# Variants of a minibinder against a DUF4468 protein

The target is a DUF4468 domain-containing protein from Prevotellaceae.

Target sequence: MAMAQNTWEMKDATGKTKPNPDQKYLAGAVPVADGKVIFEKTIDAKGKTAAQIYDIALKFMTELTKEDNQFEQSRITYKDSVTHEIGGFYQEWLVFKSTALVLDRTRLMYNLFVKCEDGKADIKMTRIYYLYDEEREPQTLRAEEWITDEYGLKKSKEKLSRVTGRFRRKTIDRKDYLFDRFEALLK

Starting binder sequence: QEESLYDRTDRENPKAGKKGKVVSKANDKEEELDAEAEAAGMKDEELIDRIDFEKLMEKFYELMRAL

All structures here, and all gains, losses and ties in binding, are computed rather than measured.

## Mutant 1

The binder's Glu12 and Lys15 graze target Tyr129 and Arg142 respectively, while its Glu31 rests against Lys154 and Lys155, hydrogen-bonding to the latter's backbone. Is combining glutamate 12 to isoleucine, lysine 15 to threonine and glutamate 31 to histidine beneficial, detrimental or neutral?

Result: Predicted detrimental, with no reliable pose, so the start remains the parent sequence. Glu31 has the most contact to lose, but no replacement can be singled out.

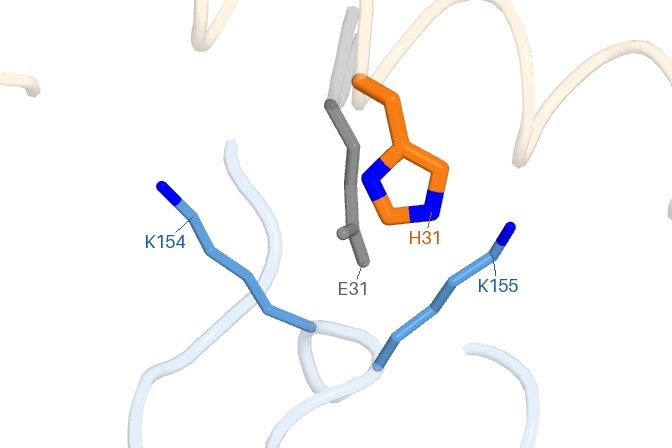
Glutamate 31 to histidine beside target Lys154 and Lys155, with the old side chain gray, the new one orange and target residues blue. These views use one predicted model apiece and draw its polar contacts as dashes; a bond that most other predictions lack is treated as absent in the text.

## Mutant 2

Asp52, in the binder's third helix, makes no lasting target contact. Does aspartate 52 to isoleucine improve binding over the parent sequence?

Result: No, predicted binding declines, and the replacement is dropped. The mutant cannot be placed with confidence, and the contacts do not explain why.

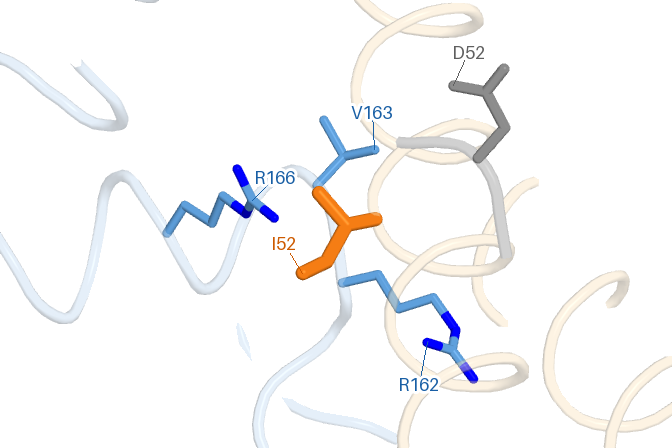
Aspartate 52 to isoleucine, superimposed near target Arg162, Val163 and Arg166.

## Mutant 3

Asp10, in the binder's first helix, also lacks a steady partner. What's the verdict on aspartate 10 to methionine?

Result: Favourable. Predicted binding improves, and this becomes the parent sequence. The pose shifts, with Met10 lying against target Tyr129 and Arg142. Binder Tyr6 leaves target Phe113 and gains Arg127 and Tyr129. A flexible, nonpolar side chain probably covers a tyrosine ring and an arginine stalk better than a short, charged one.

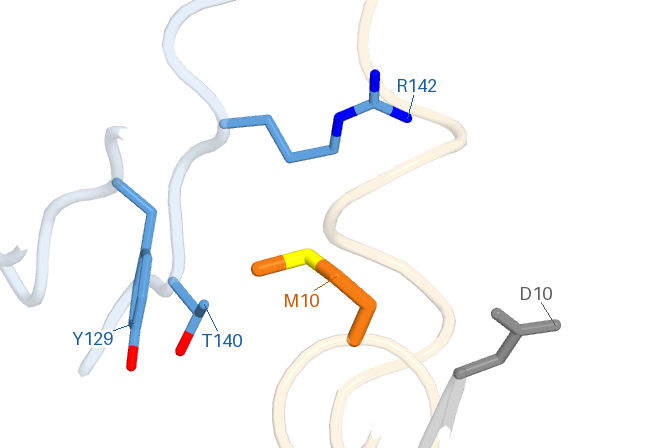
Aspartate 10 to methionine, superimposed near target Tyr129, Thr140 and Arg142.

## Mutant 4

Binder Lys19 hydrogen-bonds to target Gln139 and the Thr140 backbone, binder Val23 sits against Trp146 and Tyr151, and binder Asp52 now forms a salt bridge with Arg162. Verdict on lysine 19 to valine, valine 23 to threonine and aspartate 52 to isoleucine together?

Result: Strongly detrimental in the prediction, so the parent sequence stays. No dependable pose emerges. Disturbing several contacts at once may be responsible, but their shares are unknown.

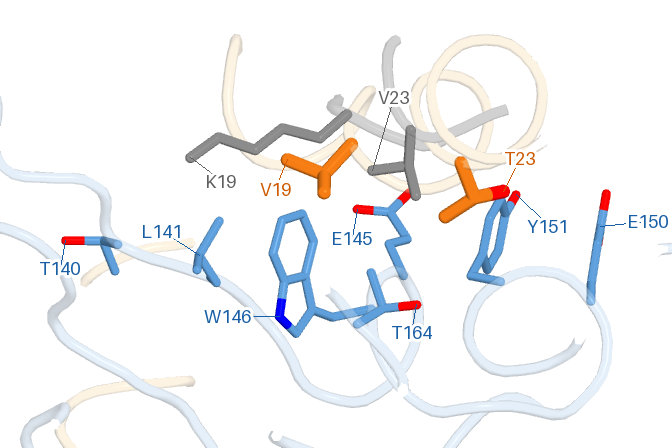
Lysine 19 to valine and valine 23 to threonine, superimposed near target Thr140, Trp146 and Tyr151.

## Mutant 5

Ala26, in the binder's second helix, has no consistent contact with the target. Would you expect alanine 26 to leucine to destabilise the complex?

Result: No, the complex is predicted to be greatly stabilised, and Leu26 is carried forward. It only brushes target Val163, and some hydrogen bonds elsewhere disappear, so the contacts hardly explain the gain. Leucine may fill space that helps the binder hold its shape.

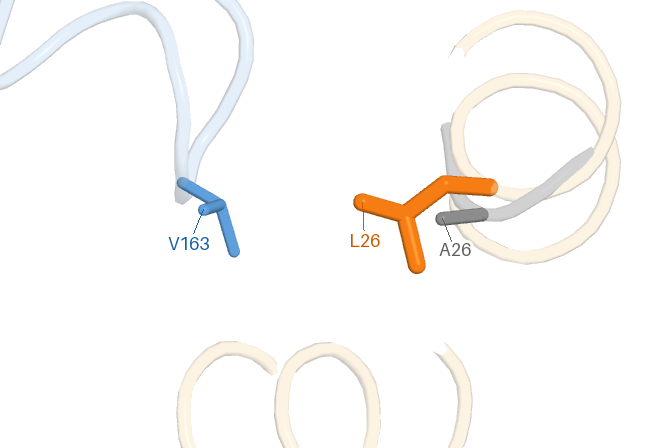
Alanine 26 to leucine beside target Val163.

## Mutant 6

Binder Tyr6 lies against target Arg127 and Tyr129, and binder Lys18 grazes Glu145. Binder Glu30 pairs with target Lys154, contacts Ser161 and hydrogen-bonds to the Arg162 backbone. With tyrosine 6 to glutamate, lysine 18 to leucine and glutamate 30 to arginine, does the mutant bind less or more avidly than the parent sequence?

Result: Far less avidly, by prediction, and it is set aside without a credible pose. Arg30 would bring positive charge to a positive patch, a plausible cause, though the other replacements may contribute.

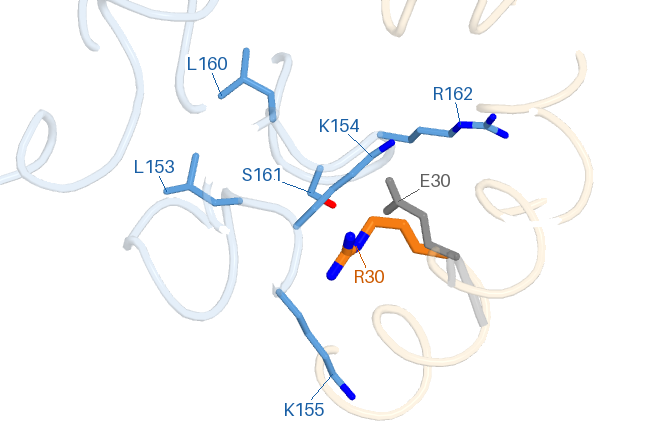
Glutamate 30 to arginine beside target Lys154, Ser161 and Arg162.

## Mutant 7

Binder Asp52 rests against target Arg162 and pairs with its charge. Which label fits aspartate 52 to tyrosine: beneficial, detrimental or neutral?

Result: Neutral, as computed, so the parent sequence stands. Tyr52 only skims Arg162, while binder Asn13 gains a hydrogen bond to target Thr140. The salt bridge at position 52 appears dispensable here.

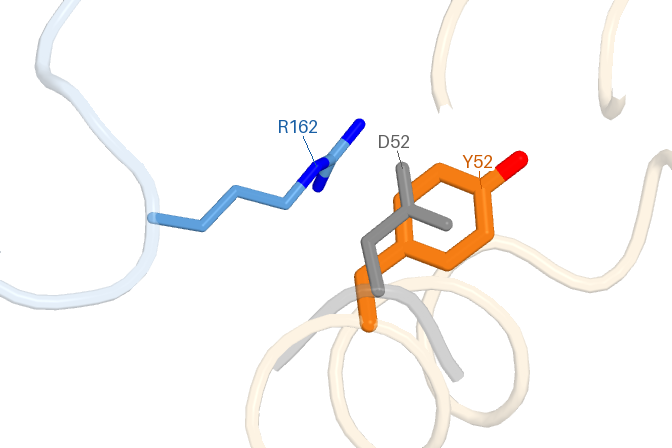
Aspartate 52 to tyrosine beside target Arg162.

## Mutant 8

Met57, in the binder's third helix, nestles against target Tyr132 and Val163. Compared with the parent sequence, does methionine 57 to lysine improve binding?

Result: No, predicted binding is on a par, and Met57 stays. Lys57 hydrogen-bonds to target Tyr132 and forms a salt bridge with Asp133, but sits near the positive Arg136 and leaves Val163. These gains and costs may cancel.

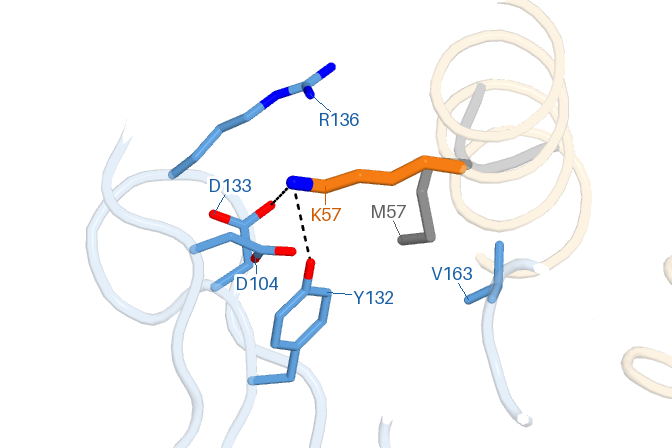
Methionine 57 to lysine among target Tyr132, Asp133, Arg136 and Val163.

## Mutant 9

Ile48, in the same binder helix, scarcely reaches target Arg162. What's the verdict on isoleucine 48 to leucine?

Result: Neutral. Predicted binding is essentially unchanged, and Ile48 is retained. Leu48 makes the same glancing contact, so this exchange of similar side chains probably matters little to the interface.

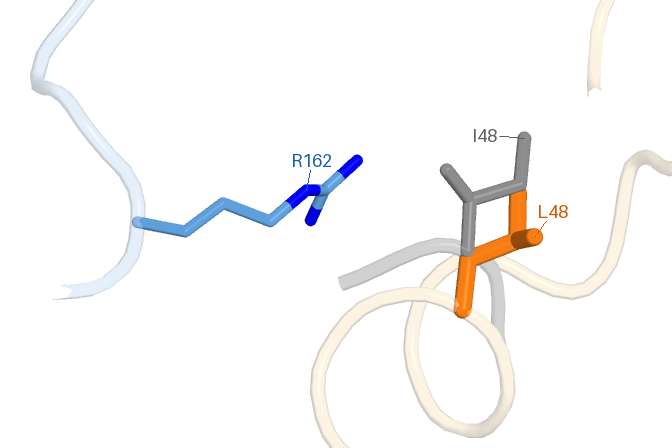
Isoleucine 48 to leucine beside target Arg162.

## Mutant 10

Binder Tyr6 contacts target Arg127 and Tyr129, while the binder's Asp28 and Glu30 form salt bridges with Lys155 and Lys154 respectively. Verdict on tyrosine 6 to phenylalanine, aspartate 28 to tyrosine and glutamate 30 to isoleucine?

Result: Predicted to be severely detrimental, with no trustworthy pose, and none is kept. Removing two acids that face target lysines is a likely cause, although the three effects cannot be separated.

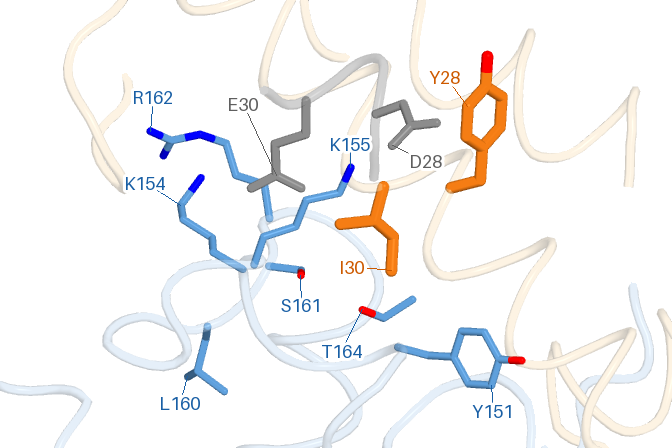
Glutamate 30 to isoleucine and aspartate 28 to tyrosine, superimposed near target Lys154, Lys155 and Arg162.

## Mutant 11

In the parent sequence, which carries Met10 and Leu26, Asp52 still pairs with target Arg162. Would you expect aspartate 52 to isoleucine to destabilise this complex?

Result: No, the modelled complex is stabilised, and Ile52 joins the parent sequence. It leans on Arg162, presumably along the nonpolar stalk, and binder Glu30 gains a salt bridge to that arginine. Binder Leu26 also settles against target Val163. The same replacement hurts in mutant 2, so its value seems to depend on the pose and neighbouring residues.

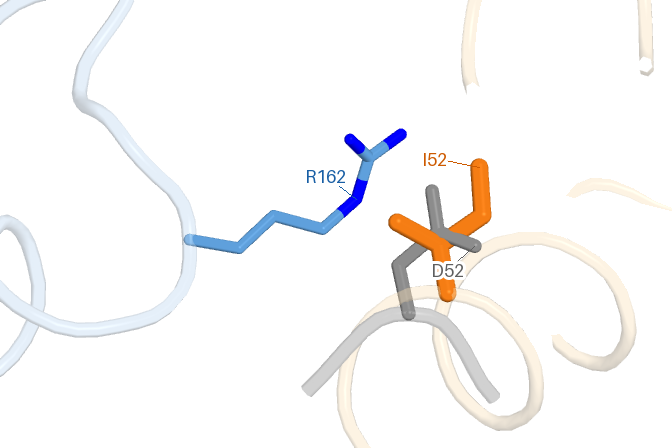
Aspartate 52 to isoleucine beside target Arg162.

## Mutant 12

Binder Glu31 now makes only light contact with target Lys154 and Lys155. Does the glutamate 31 to aspartate mutant bind less or more avidly than the parent sequence?

Result: About equally avidly in the prediction, so Glu31 remains. Asp31 forms a salt bridge with Lys154, while binder Gly17 loses a backbone hydrogen bond to target Glu145. Either acid seems to suit these lysines.

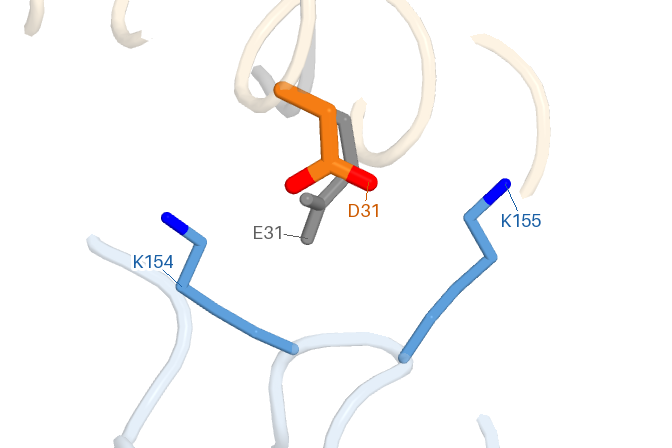
Glutamate 31 to aspartate beside target Lys154 and Lys155.

## Mutant 13

Binder Leu26 meets target Val163, and binder Phe53 covers Arg162, Val163 and Arg166. Binder Tyr61 hydrogen-bonds to target Asp133 and lies against Arg136, Glu137 and Gln139. Is combining leucine 26 to phenylalanine, phenylalanine 53 to leucine and tyrosine 61 to isoleucine beneficial, detrimental or neutral?

Result: Detrimental, as modelled, and the parent sequence is unchanged. Phe26 still meets Val163, but Leu53 keeps only Arg162, and Ile61 loses the hydrogen bond and hardly reaches the target. Losing the two broad rings in the third helix probably costs useful packing.

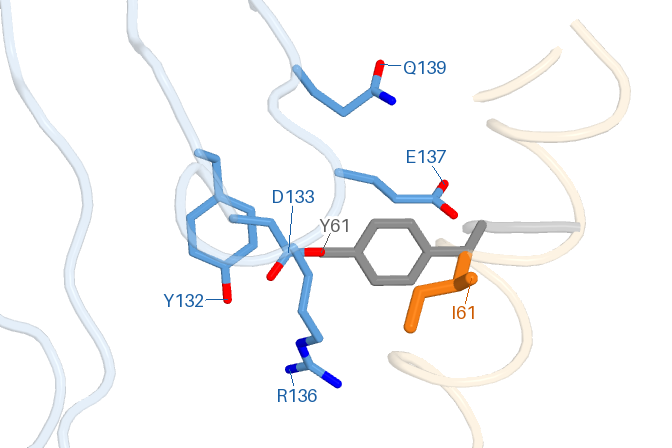
Tyrosine 61 to isoleucine among target Asp133, Arg136, Glu137 and Gln139.

## Mutant 14

Binder Glu30 fits against target Lys154, Ser161 and Arg162, holding the arginine by a salt bridge and a hydrogen bond to its backbone. Does glutamate 30 to glycine improve on the parent sequence?

Result: No, predicted binding falls sharply, no convincing pose is found, and Glu30 stays. This lone replacement shows that the position matters. Glycine removes all the side chain's interactions and may also loosen the second helix.

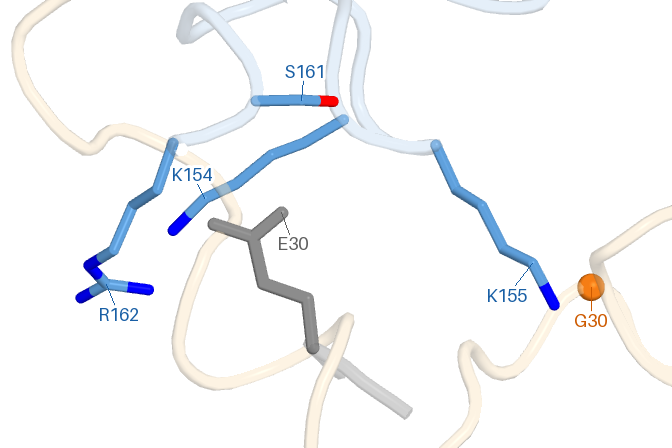
Glutamate 30 to glycine, superimposed near target Lys154, Ser161 and Arg162.

## Mutant 15

Binder Leu5 touches target Phe89. Binder Lys19 hydrogen-bonds to the target's Thr140 backbone and contacts Glu145, while binder Gly20 grazes Glu145 and Tyr151. What's the verdict on leucine 5 to proline, lysine 19 to valine and glycine 20 to asparagine?

Result: Favourable. Computed binding improves, and all three enter the parent sequence. Pro5 keeps the Phe89 contact, Val19 rests against target Glu145 and Trp146, and Asn20 hydrogen-bonds to Tyr151 and, through backbone, to Glu145. A closer fit to this target loop may explain the gain, though no single replacement can take credit.

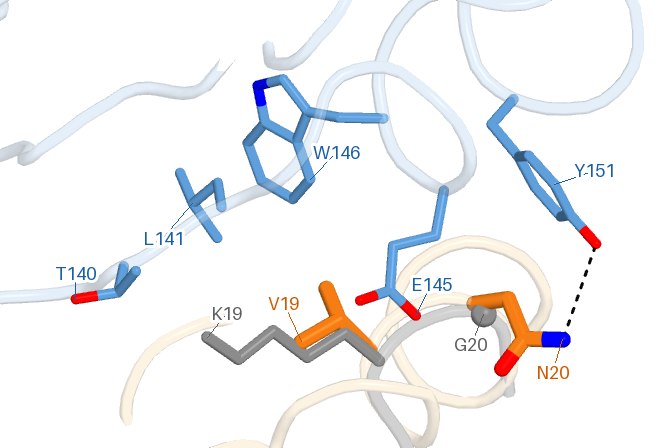
Lysine 19 to valine and glycine 20 to asparagine beside target Glu145, Trp146 and Tyr151.

## Mutant 16

Binder Val23 sits among target Trp146, Tyr151 and Thr164. Verdict on valine 23 to threonine?

Result: Predicted neutral, so Val23 is kept. The similarly shaped threonine still contacts both rings and adds a hydrogen bond to the target's Glu145 backbone. Binder Asn20 loses its bond to Tyr151, perhaps offsetting that gain.

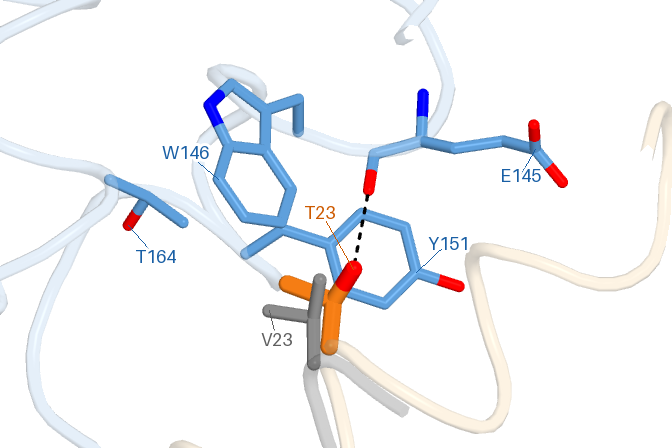
Valine 23 to threonine among target Glu145, Trp146, Tyr151 and Thr164.

## Mutant 17

Binder Met10 lies against target Tyr129 and Arg142, while the binder's Glu30 bonds to Arg162 and its Ile52 leans on that arginine. Would you expect methionine 10 to phenylalanine, glutamate 30 to leucine and isoleucine 52 to phenylalanine to destabilise the complex?

Result: Yes, the complex is predicted to be less stable, and the parent sequence stands. Phe10 additionally reaches target Thr140 and Leu141, and Phe52 still meets Arg162. Leu30 preserves the packing but loses the salt bridge and hydrogen bond, which plausibly accounts for the decline, though it is not tested alone.

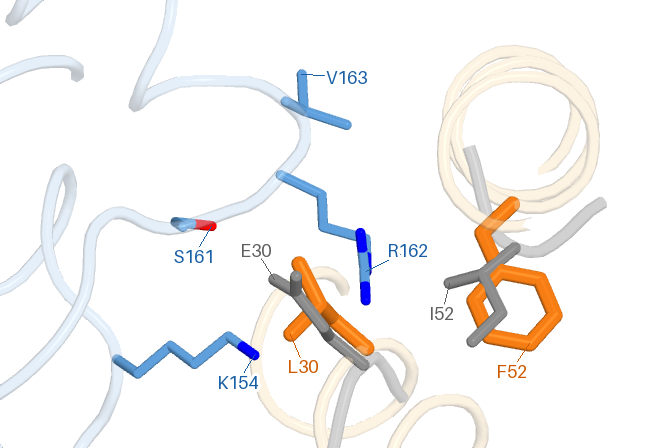
Glutamate 30 to leucine and isoleucine 52 to phenylalanine beside target Lys154, Ser161, Arg162 and Val163.

## Which design ranks highest?

Mutant 15 ranks highest, with a confidently modelled interface and far better predicted binding than the start. It carries Pro5, Met10, Val19, Asn20, Leu26 and Ile52 in place of the starting residues.

Final binder sequence: QEESPYDRTMRENPKAGKVNKVVSKLNDKEEELDAEAEAAGMKDEELIDRIIFEKLMEKFYELMRAL

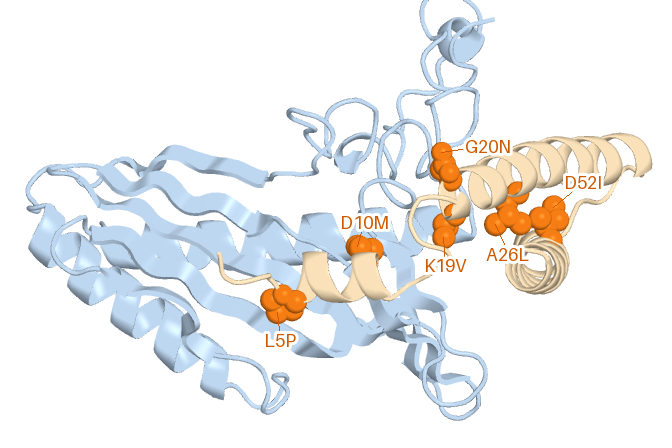
The whole final complex, with the target pale blue, the binder pale orange and side chains that differ from the start as orange spheres.

## What does this target want from a binder?

The predictions favour acids facing the target's Lys154, Lys155 and Arg162. Binder Glu30 is the clearest case, since every mutant replacing it fares worse, and the binder's Asp28, Glu31 and Asp34 add salt bridges nearby.

They also favour nonpolar side chains at three binder positions: methionine at 10 against target Tyr129 and Arg142, leucine at 26 near Val163 and, with those in place, isoleucine at 52 against Arg162. The target loop bearing Glu145, Trp146 and Tyr151 accommodates compact residues: binder Val19, Asn20 and either valine or threonine at 23. The binder's aromatic Tyr6, Phe53 and Tyr61 make broad contacts and seem worth keeping, although they are tested only in combinations.

The modelled outcomes argue against glycine, nonpolar or positive residues at binder position 30, and against shrinking the rings at 53 and 61 together. An extra salt bridge, as at 31 or 57, need not improve predicted binding, and a replacement that hurts in one parent sequence can help in another.